# Nanobody design against a DUF465 domain-containing protein

The target is a DUF465 domain-containing protein from Pseudomonadota.

Target sequence: MFADKEELIRQELYELQMEHQALDAMIHRMAGEATVDQLQIRRLKKTKLRLKDRIEHLRSELIPDLDA

Starting nanobody, numbered sequentially along the chain: QVQLVESGGGLVQAGGSLRLSCAASESILSRYDMGWFRQAPGPEREFVATIFRSTGVTYYRNSVKGRFTISRDNAKNTVYLQMNNMKPEDTAVYYCAAKRPGPSDSASEYDYWGQGTQVTVSS

Predicted structure:
């Protein structure tokens, strides 16, 4: 009753944004190390882009709304 | 509440393999980011591996990369750590941990912990 579809989408959006932030931090840490695995960093950056795409898709499922 | 129970620890000779399991209560793996940490004699729990909740991406501490593999089975609500080519330096109590949202390689950010399972690697 209190958990509608819009609320579930907003919760998932928040959680994916935090996952994106965590992935970005881990990539940044890897890039600062003396021995850098460039192939792994590239793979993680592609995953970060896919995560951003999913975030944008979920955002588009919310009705365009200036005030939530 | 999240409850985590590790199993599969024990004694193994150097070069050997061991598989740890972490059974989680409820449907935890669909909602939490899971990780493995370990504590050798000393004060700190060190990061070993994590698997991202939504993407399934895995991330490892450098010293175990290529030797250890984290995986999950959402249907069994279980996370695994396959440890191959083990070294005496891997001797530790291994912990399963969970947090949300987003994983971390810092133990202080994890909310839920198992009781730990002892892994001992003899030479």
């Amino acid at each position: 009753m209190f958990a509608d579809k819009e609320e579930l989408i907003r919760q998932e959006l928040y959680e994916l944004q935090m996952e994106h932030q965590a992935l970005d931090a881990m990539i940044h840490r890897m890039a600062g190390e003396a021995t850098v695995d460039q192939l792994q960093i590239r793979r993680l950056k592609k995953t970060k882009l896919r995560l951003k795409d999913r975030i944008e898709h979920l955002r588009s499922e919310l009705i365009p709304d200036l005030d939530a | 509440q999240v409850q985590l129970v590790e199993s599969g620890g024990g004694l193994v000779q150097a070069g050997g393999s061991l598989r740890l399991s972490c059974a989680a209560s409820e449907s935890i793996l669909s909602r939490y980011d899971m990780g493995w940490f370990r504590q050798a004699p000393g004060p700190e729990r060190e990061f070993v591996a994590t698997i991202f909740r939504s993407t399934g991406v895995t991330y490892y501490r450098n010293s175990v990369k290529g030797r250890f593999t984290i995986s999950r089975d959402n249907a069994k609500n279980t996370v695994y750590l396959q440890m191959n080519n083990m070294k005496p330096e891997d001797t530790a109590v291994y912990y399963c941990a969970a947090k949300r949202p987003g994983p971390s390689d810092s133990a202080s950010e994890y909310d839920y912990w198992g009781q730990g399972t002892q892994v001992t690697v003899s030479s």

All structures and binding effects here are computed predictions, not experimental findings.

## 1. F52E

The predicted effect of F52E on binding is a large reduction from the baseline, the best design so far. Binder F52, in CDR2, rests against target E19, L23 and M26, whereas the mutant has no reliable pose. Glutamate probably suffers both from losing the greasy ring and from placing a negative charge beside E19.

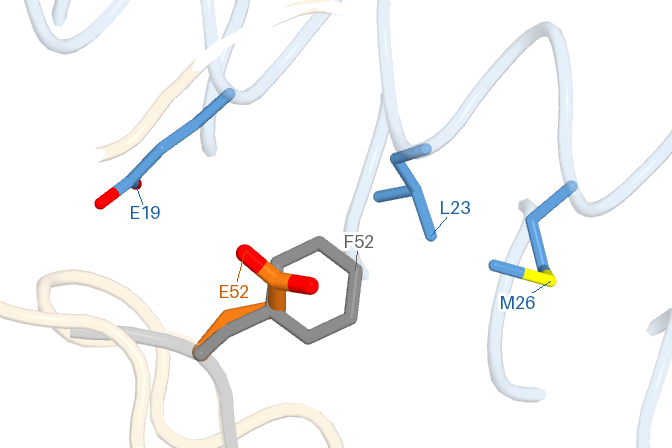
F52E beside target E19, L23 and M26, with the old side chain gray, the new one orange and target residues blue. Dashes in these pictures mark polar contacts in a single prediction; the text counts only contacts that most of the models share.

## 2. G102L

Should the binder carry G102L, its predicted affinity falls. G102 in CDR3 only grazes target M18, E19 and A22, and with leucine no convincing complex forms. There may be no room for a side chain, or the loop may need glycine's flexibility.

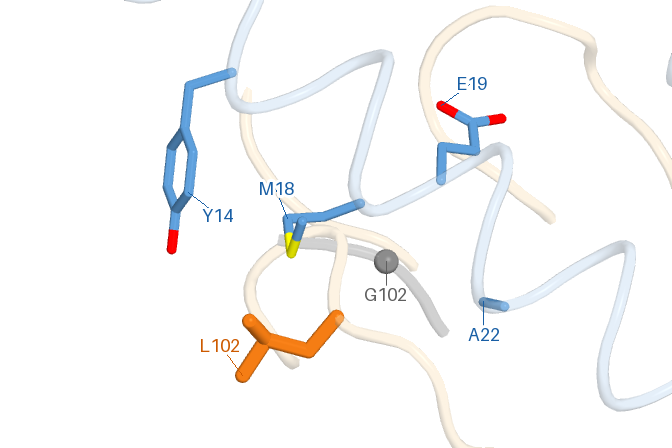
G102L, laid onto the baseline pose, with target Y14, M18, E19 and A22.

## 3. R100K

Versus the baseline, R100K is predicted to bind about equally well and is not kept. R100 in CDR3 forms a salt bridge with target E15, while lysine finds no lasting partner. Binder R53 gains packing against E15, and P101 loses target Y14 and M18. The R100 bridge appears dispensable.

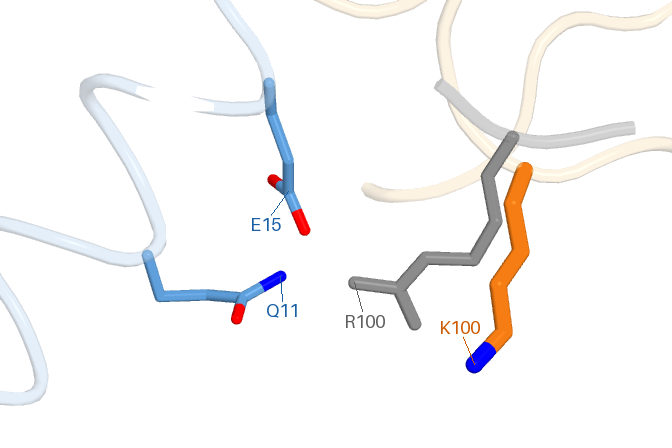
R100K with target Q11 and E15.

## 4. P103A

Swapping in P103A leaves an about equally good binder in the model, so the baseline stands. Proline at this CDR3 position touches target A22 and M26, and alanine holds no consistent contact. Nearby hydrogen bonds rearrange, with binder T55 gaining one to target E19. Proline seems to contribute little.

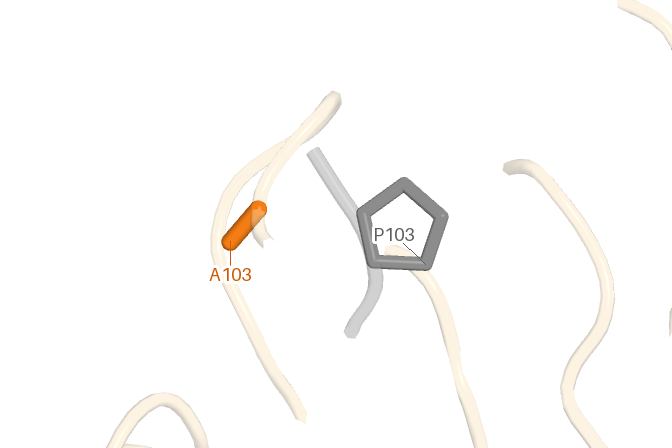
P103A, with the old binder laid onto the new pose and no target residue close enough to draw.

## 5. G102Y

If G102Y is introduced, the predicted verdict for binding is impairment. Glycine's light contact with target M18, E19 and A22 again gives way to an uncertain pose. Aliphatic and aromatic replacements fare alike, suggesting a problem of bulk or backbone shape.

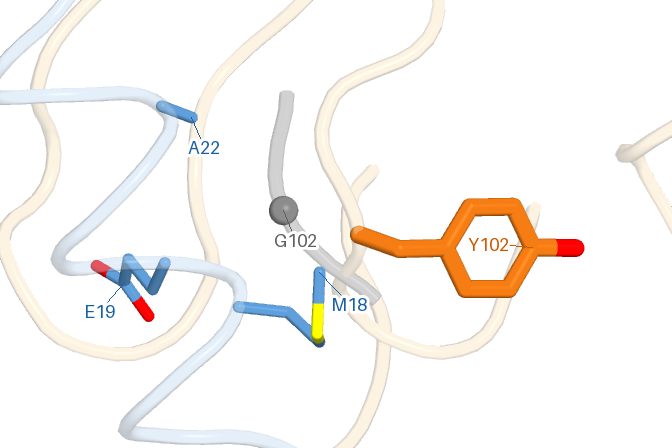
G102Y with target M18, E19 and A22.

## 6. S54I

S54I is worth a look, because it improves predicted binding, and it becomes the baseline. Serine in CDR2 hydrogen-bonds to target E19 through both side chain and backbone. Isoleucine keeps the backbone bond and lies against E15, L16 and E19. Binder T55 picks up a hydrogen bond to E19 and V57 reaches L44, although R53 loses its salt bridge with E12.

Glutamates have nonpolar stems as well as charged tips. Covering those stems and L16 plausibly adds burial while T55 takes over serine's polar role.

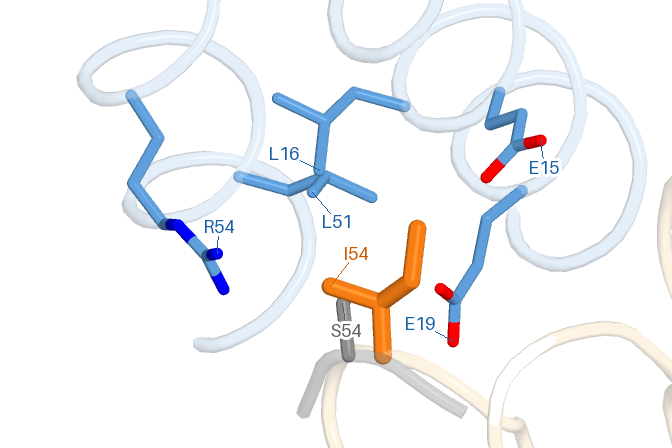
S54I with target E15, L16, E19, L51 and R54.

## 7. F52Q

The effect of F52Q, judged against the new baseline, is a large drop in predicted binding. The ring now covers target E19, A22, L23 and M26, and glutamine yields no dependable pose. Since glutamine is neutral, charge repulsion is unlikely to be the whole explanation for F52E.

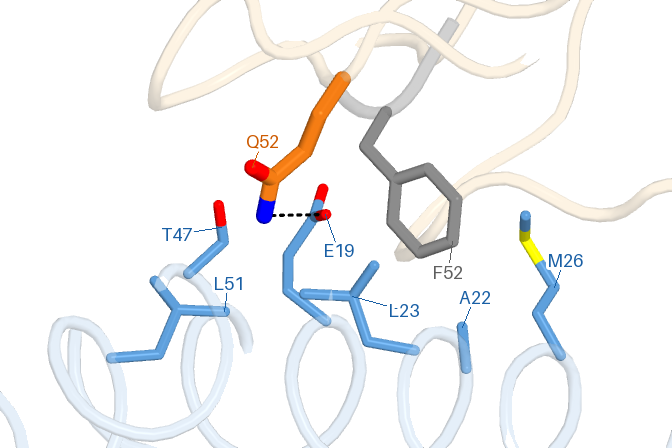
F52Q with target E19, A22, L23, M26, T47 and L51.

## 8. P103F

With P103F, the binder's predicted affinity rises, and the change is carried forward. Proline in this baseline reaches only target A22, while phenylalanine spreads over A22, A25, M26 and R29. Binder Y59 also gains a hydrogen bond to E33, and P101 loses Y14 and M18. The small target alanines probably leave room for a ring to lie along the helix, a surface that neither proline nor alanine covers.

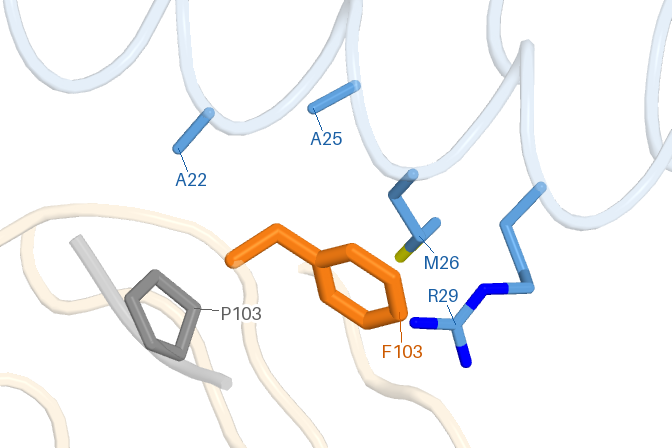
P103F, with the old binder laid onto the new pose, beside target A22, A25, M26 and R29.

## 9. Y59R

Versus the baseline, Y59R binds far worse in the model. Y59 in CDR2 contacts target M26 and M30 and hydrogen-bonds to E33. Arginine retains only M26 and brings its positive charge close to target R29. Lost packing and repulsion may both contribute.

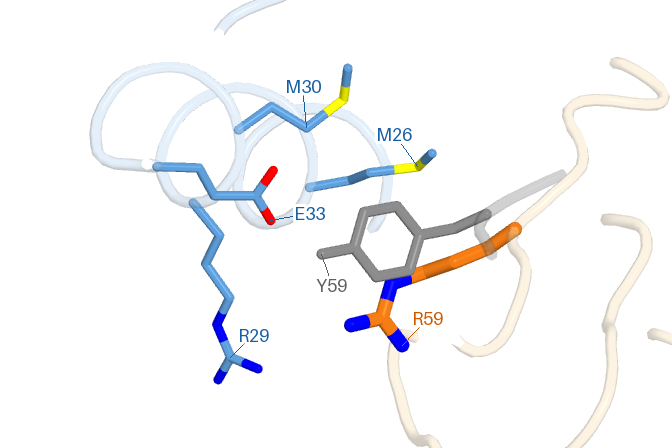
Y59R with target M26, R29, M30 and E33.

## 10. F52E

Swapping in F52E, now alongside I54 and F103, leaves a much weaker predicted binder. The ring's contacts with target E19, A22, L23 and M26 are replaced by no trustworthy pose. The added packing elsewhere apparently cannot offset an acid here.

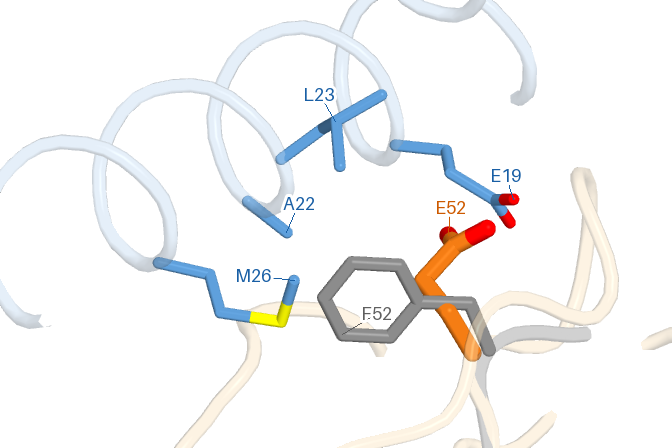
F52E, laid onto the baseline pose, with target E19, A22, L23 and M26.

## 11. F103Y

If F103Y is introduced, the computed verdict is severe impairment. Phenylalanine covers target A22, A25, M26 and R29, but tyrosine merely brushes A22, and binder V57 loses M26. The hydroxyl may be hard to accommodate and so displace the ring. Lost contacts alone do not explain the size of the drop, since alanine was tolerated in an earlier baseline.

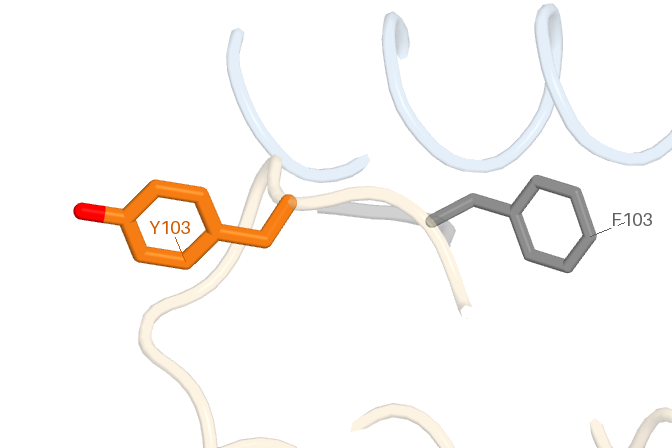
F103Y, with the old binder laid onto the new pose and no target residue close enough to draw.

## 12. F52N

F52N merits attention because it sharply impairs predicted binding. Where phenylalanine sits against target E19, A22, L23 and M26, asparagine gives no settled pose. Like glutamate and glutamine, it probably offers too little nonpolar surface for this patch.

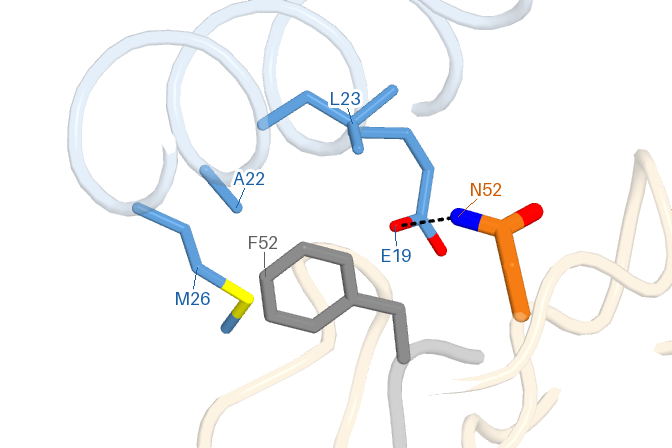
F52N with target E19, A22, L23 and M26.

## 13. Y59Q

The predicted effect of Y59Q is a large reduction in binding. Glutamine keeps target M26 but gives up M30 and the E33 hydrogen bond. Binder V57 also loses M26, and F103 loses A22 and A25. A neutral replacement thus fares poorly too, suggesting that the ring itself matters, perhaps by supporting neighbouring contacts.

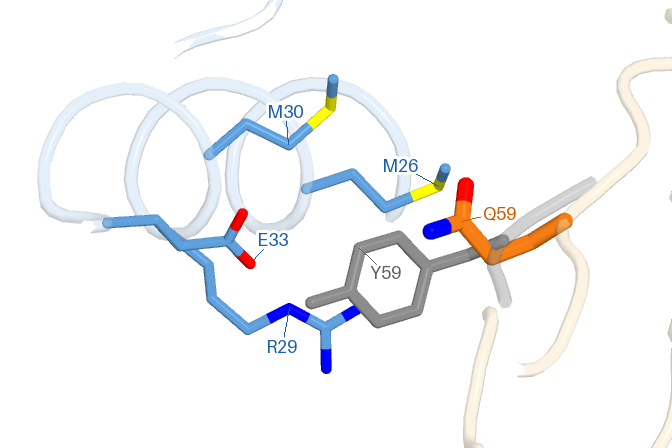
Y59Q with target M26, R29, M30 and E33.

## 14. R31T

Should the binder carry R31T, its predicted affinity holds about steady, and R31 stays. Neither side chain at this CDR1 position makes a persistent target contact in this comparison, which fits the neutral result.

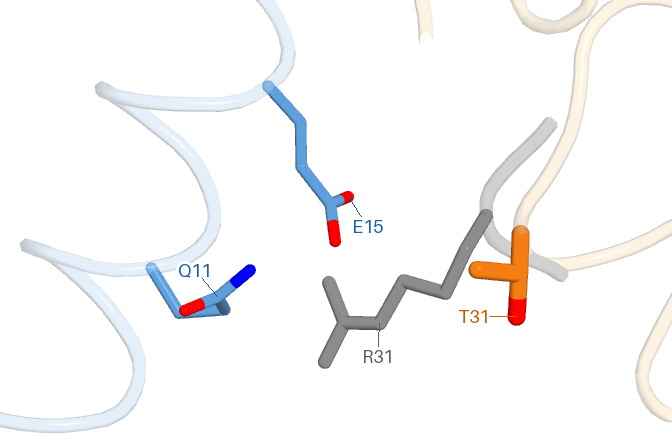
R31T with target Q11 and E15.

## 15. F52Y

Versus the baseline, F52Y is predicted to bind better and is adopted. Tyrosine keeps the ring against target E19, A22 and M26, though it loses L23. Binder P101 regains M18, while Y59 loses its hydrogen bond to E33. These contacts do not clearly explain the gain, but they suggest that a hydroxyl is acceptable here when the nonpolar ring remains.

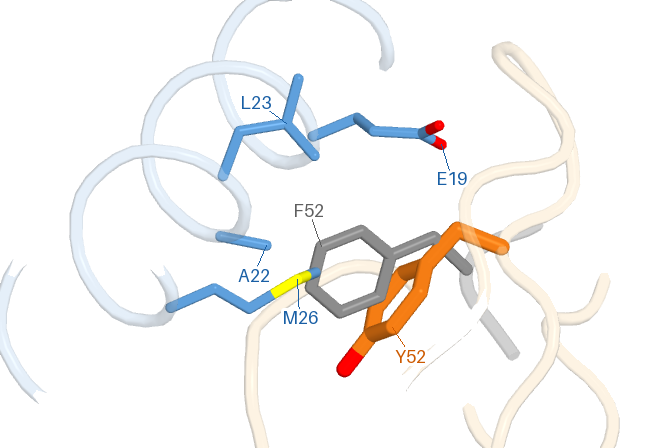
F52Y with target E19, A22, L23 and M26.

## 16. Y52L

Swapping in Y52L leaves an about equally good predicted binder, and tyrosine is retained. Leucine matches its contacts with target E19, A22 and M26 and adds L23, while binder Y59 recovers the E33 hydrogen bond. The position seems to need nonpolar bulk, aromatic or not.

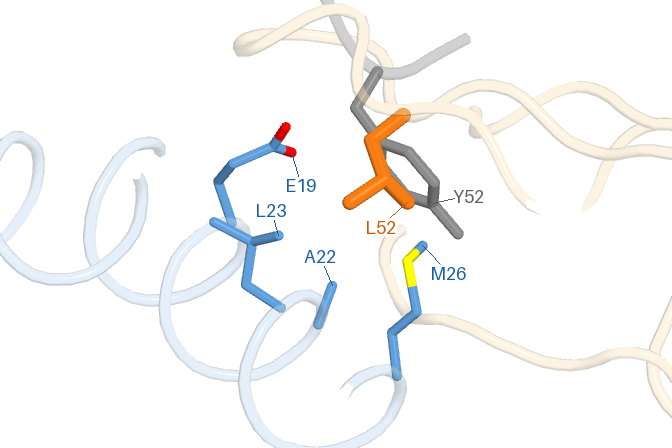
Y52L with target E19, A22, L23 and M26.

## 17. D33N

If D33N is introduced, the predicted verdict is weaker binding. D33 in CDR1 sits near the like-charged target E19, and asparagine makes only glancing contact there. Removing an apparent repulsion might seem helpful, and the contacts do not explain the loss. Aspartate may help shape the binder's own loops.

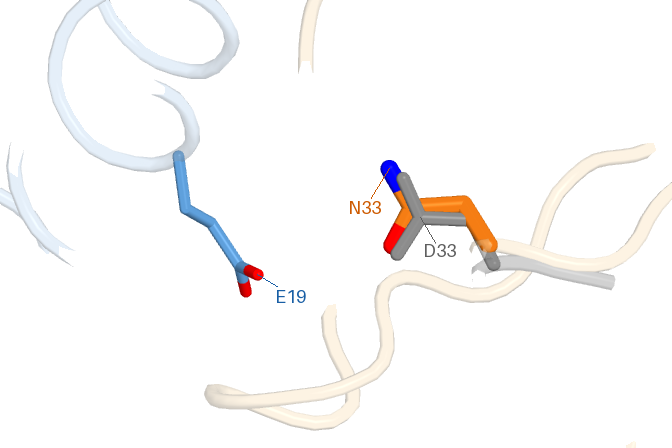
D33N with target E19.

## 18. T58V

T58V is notable for leaving predicted binding about unchanged, and it is not kept. Threonine and the similarly sized valine at this CDR2 position both just skim target Q40, so the hydroxyl appears to matter little.

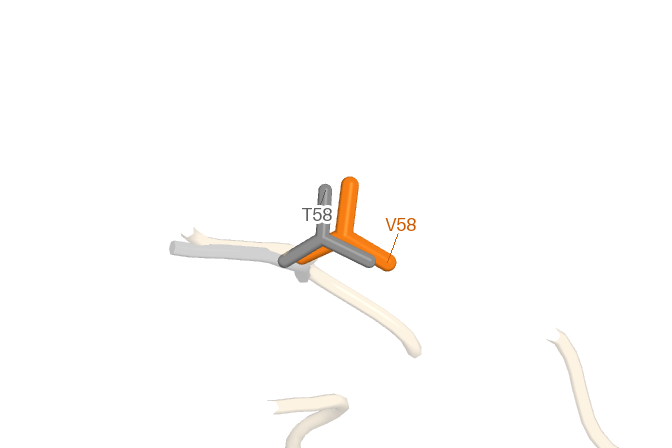
T58V, with no target residue close enough to draw.

## What this target wants from a binder

The best design carries F52Y, S54I and P103F. It has a confidently modelled interface and is predicted to bind far better than the start.

Final nanobody: QVQLVESGGGLVQAGGSLRLSCAASESILSRYDMGWFRQAPGPEREFVATIYRITGVTYYRNSVKGRFTISRDNAKNTVYLQMNNMKPEDTAVYYCAAKRPGFSDSASEYDYWGQGTQVTVSS

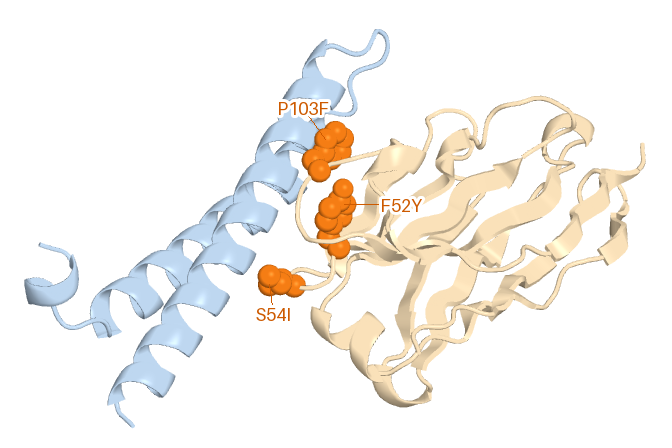
The final complex, with the target pale blue, the binder pale orange and side chains that differ from the start as orange spheres.

The predictions favor nonpolar coverage of the target helix from E15 to R29, especially around E19, A22 and M26. Binder position 52 does best with tyrosine or leucine. Position 54 favors isoleucine against target E15, L16 and E19, and position 103 favors phenylalanine across A22, A25, M26 and R29. Position 59 prefers its tyrosine beside M26, even though the E33 hydrogen bond appears optional.

In the final model, binder T55 hydrogen-bonds to target E19, and V57 contacts L23, M26 and L44. Binder R31 and R53 pair with target E15, and D105 pairs with R29. Of these supporting positions only 31 is tested, and it tolerates threonine, just as 100 tolerates lysine and 58 valine.

The predictions argue against glutamate, glutamine or asparagine at 52, arginine or glutamine at 59, tyrosine at 103 and bulky replacements for G102. They also favor keeping D33, despite its proximity to target E19.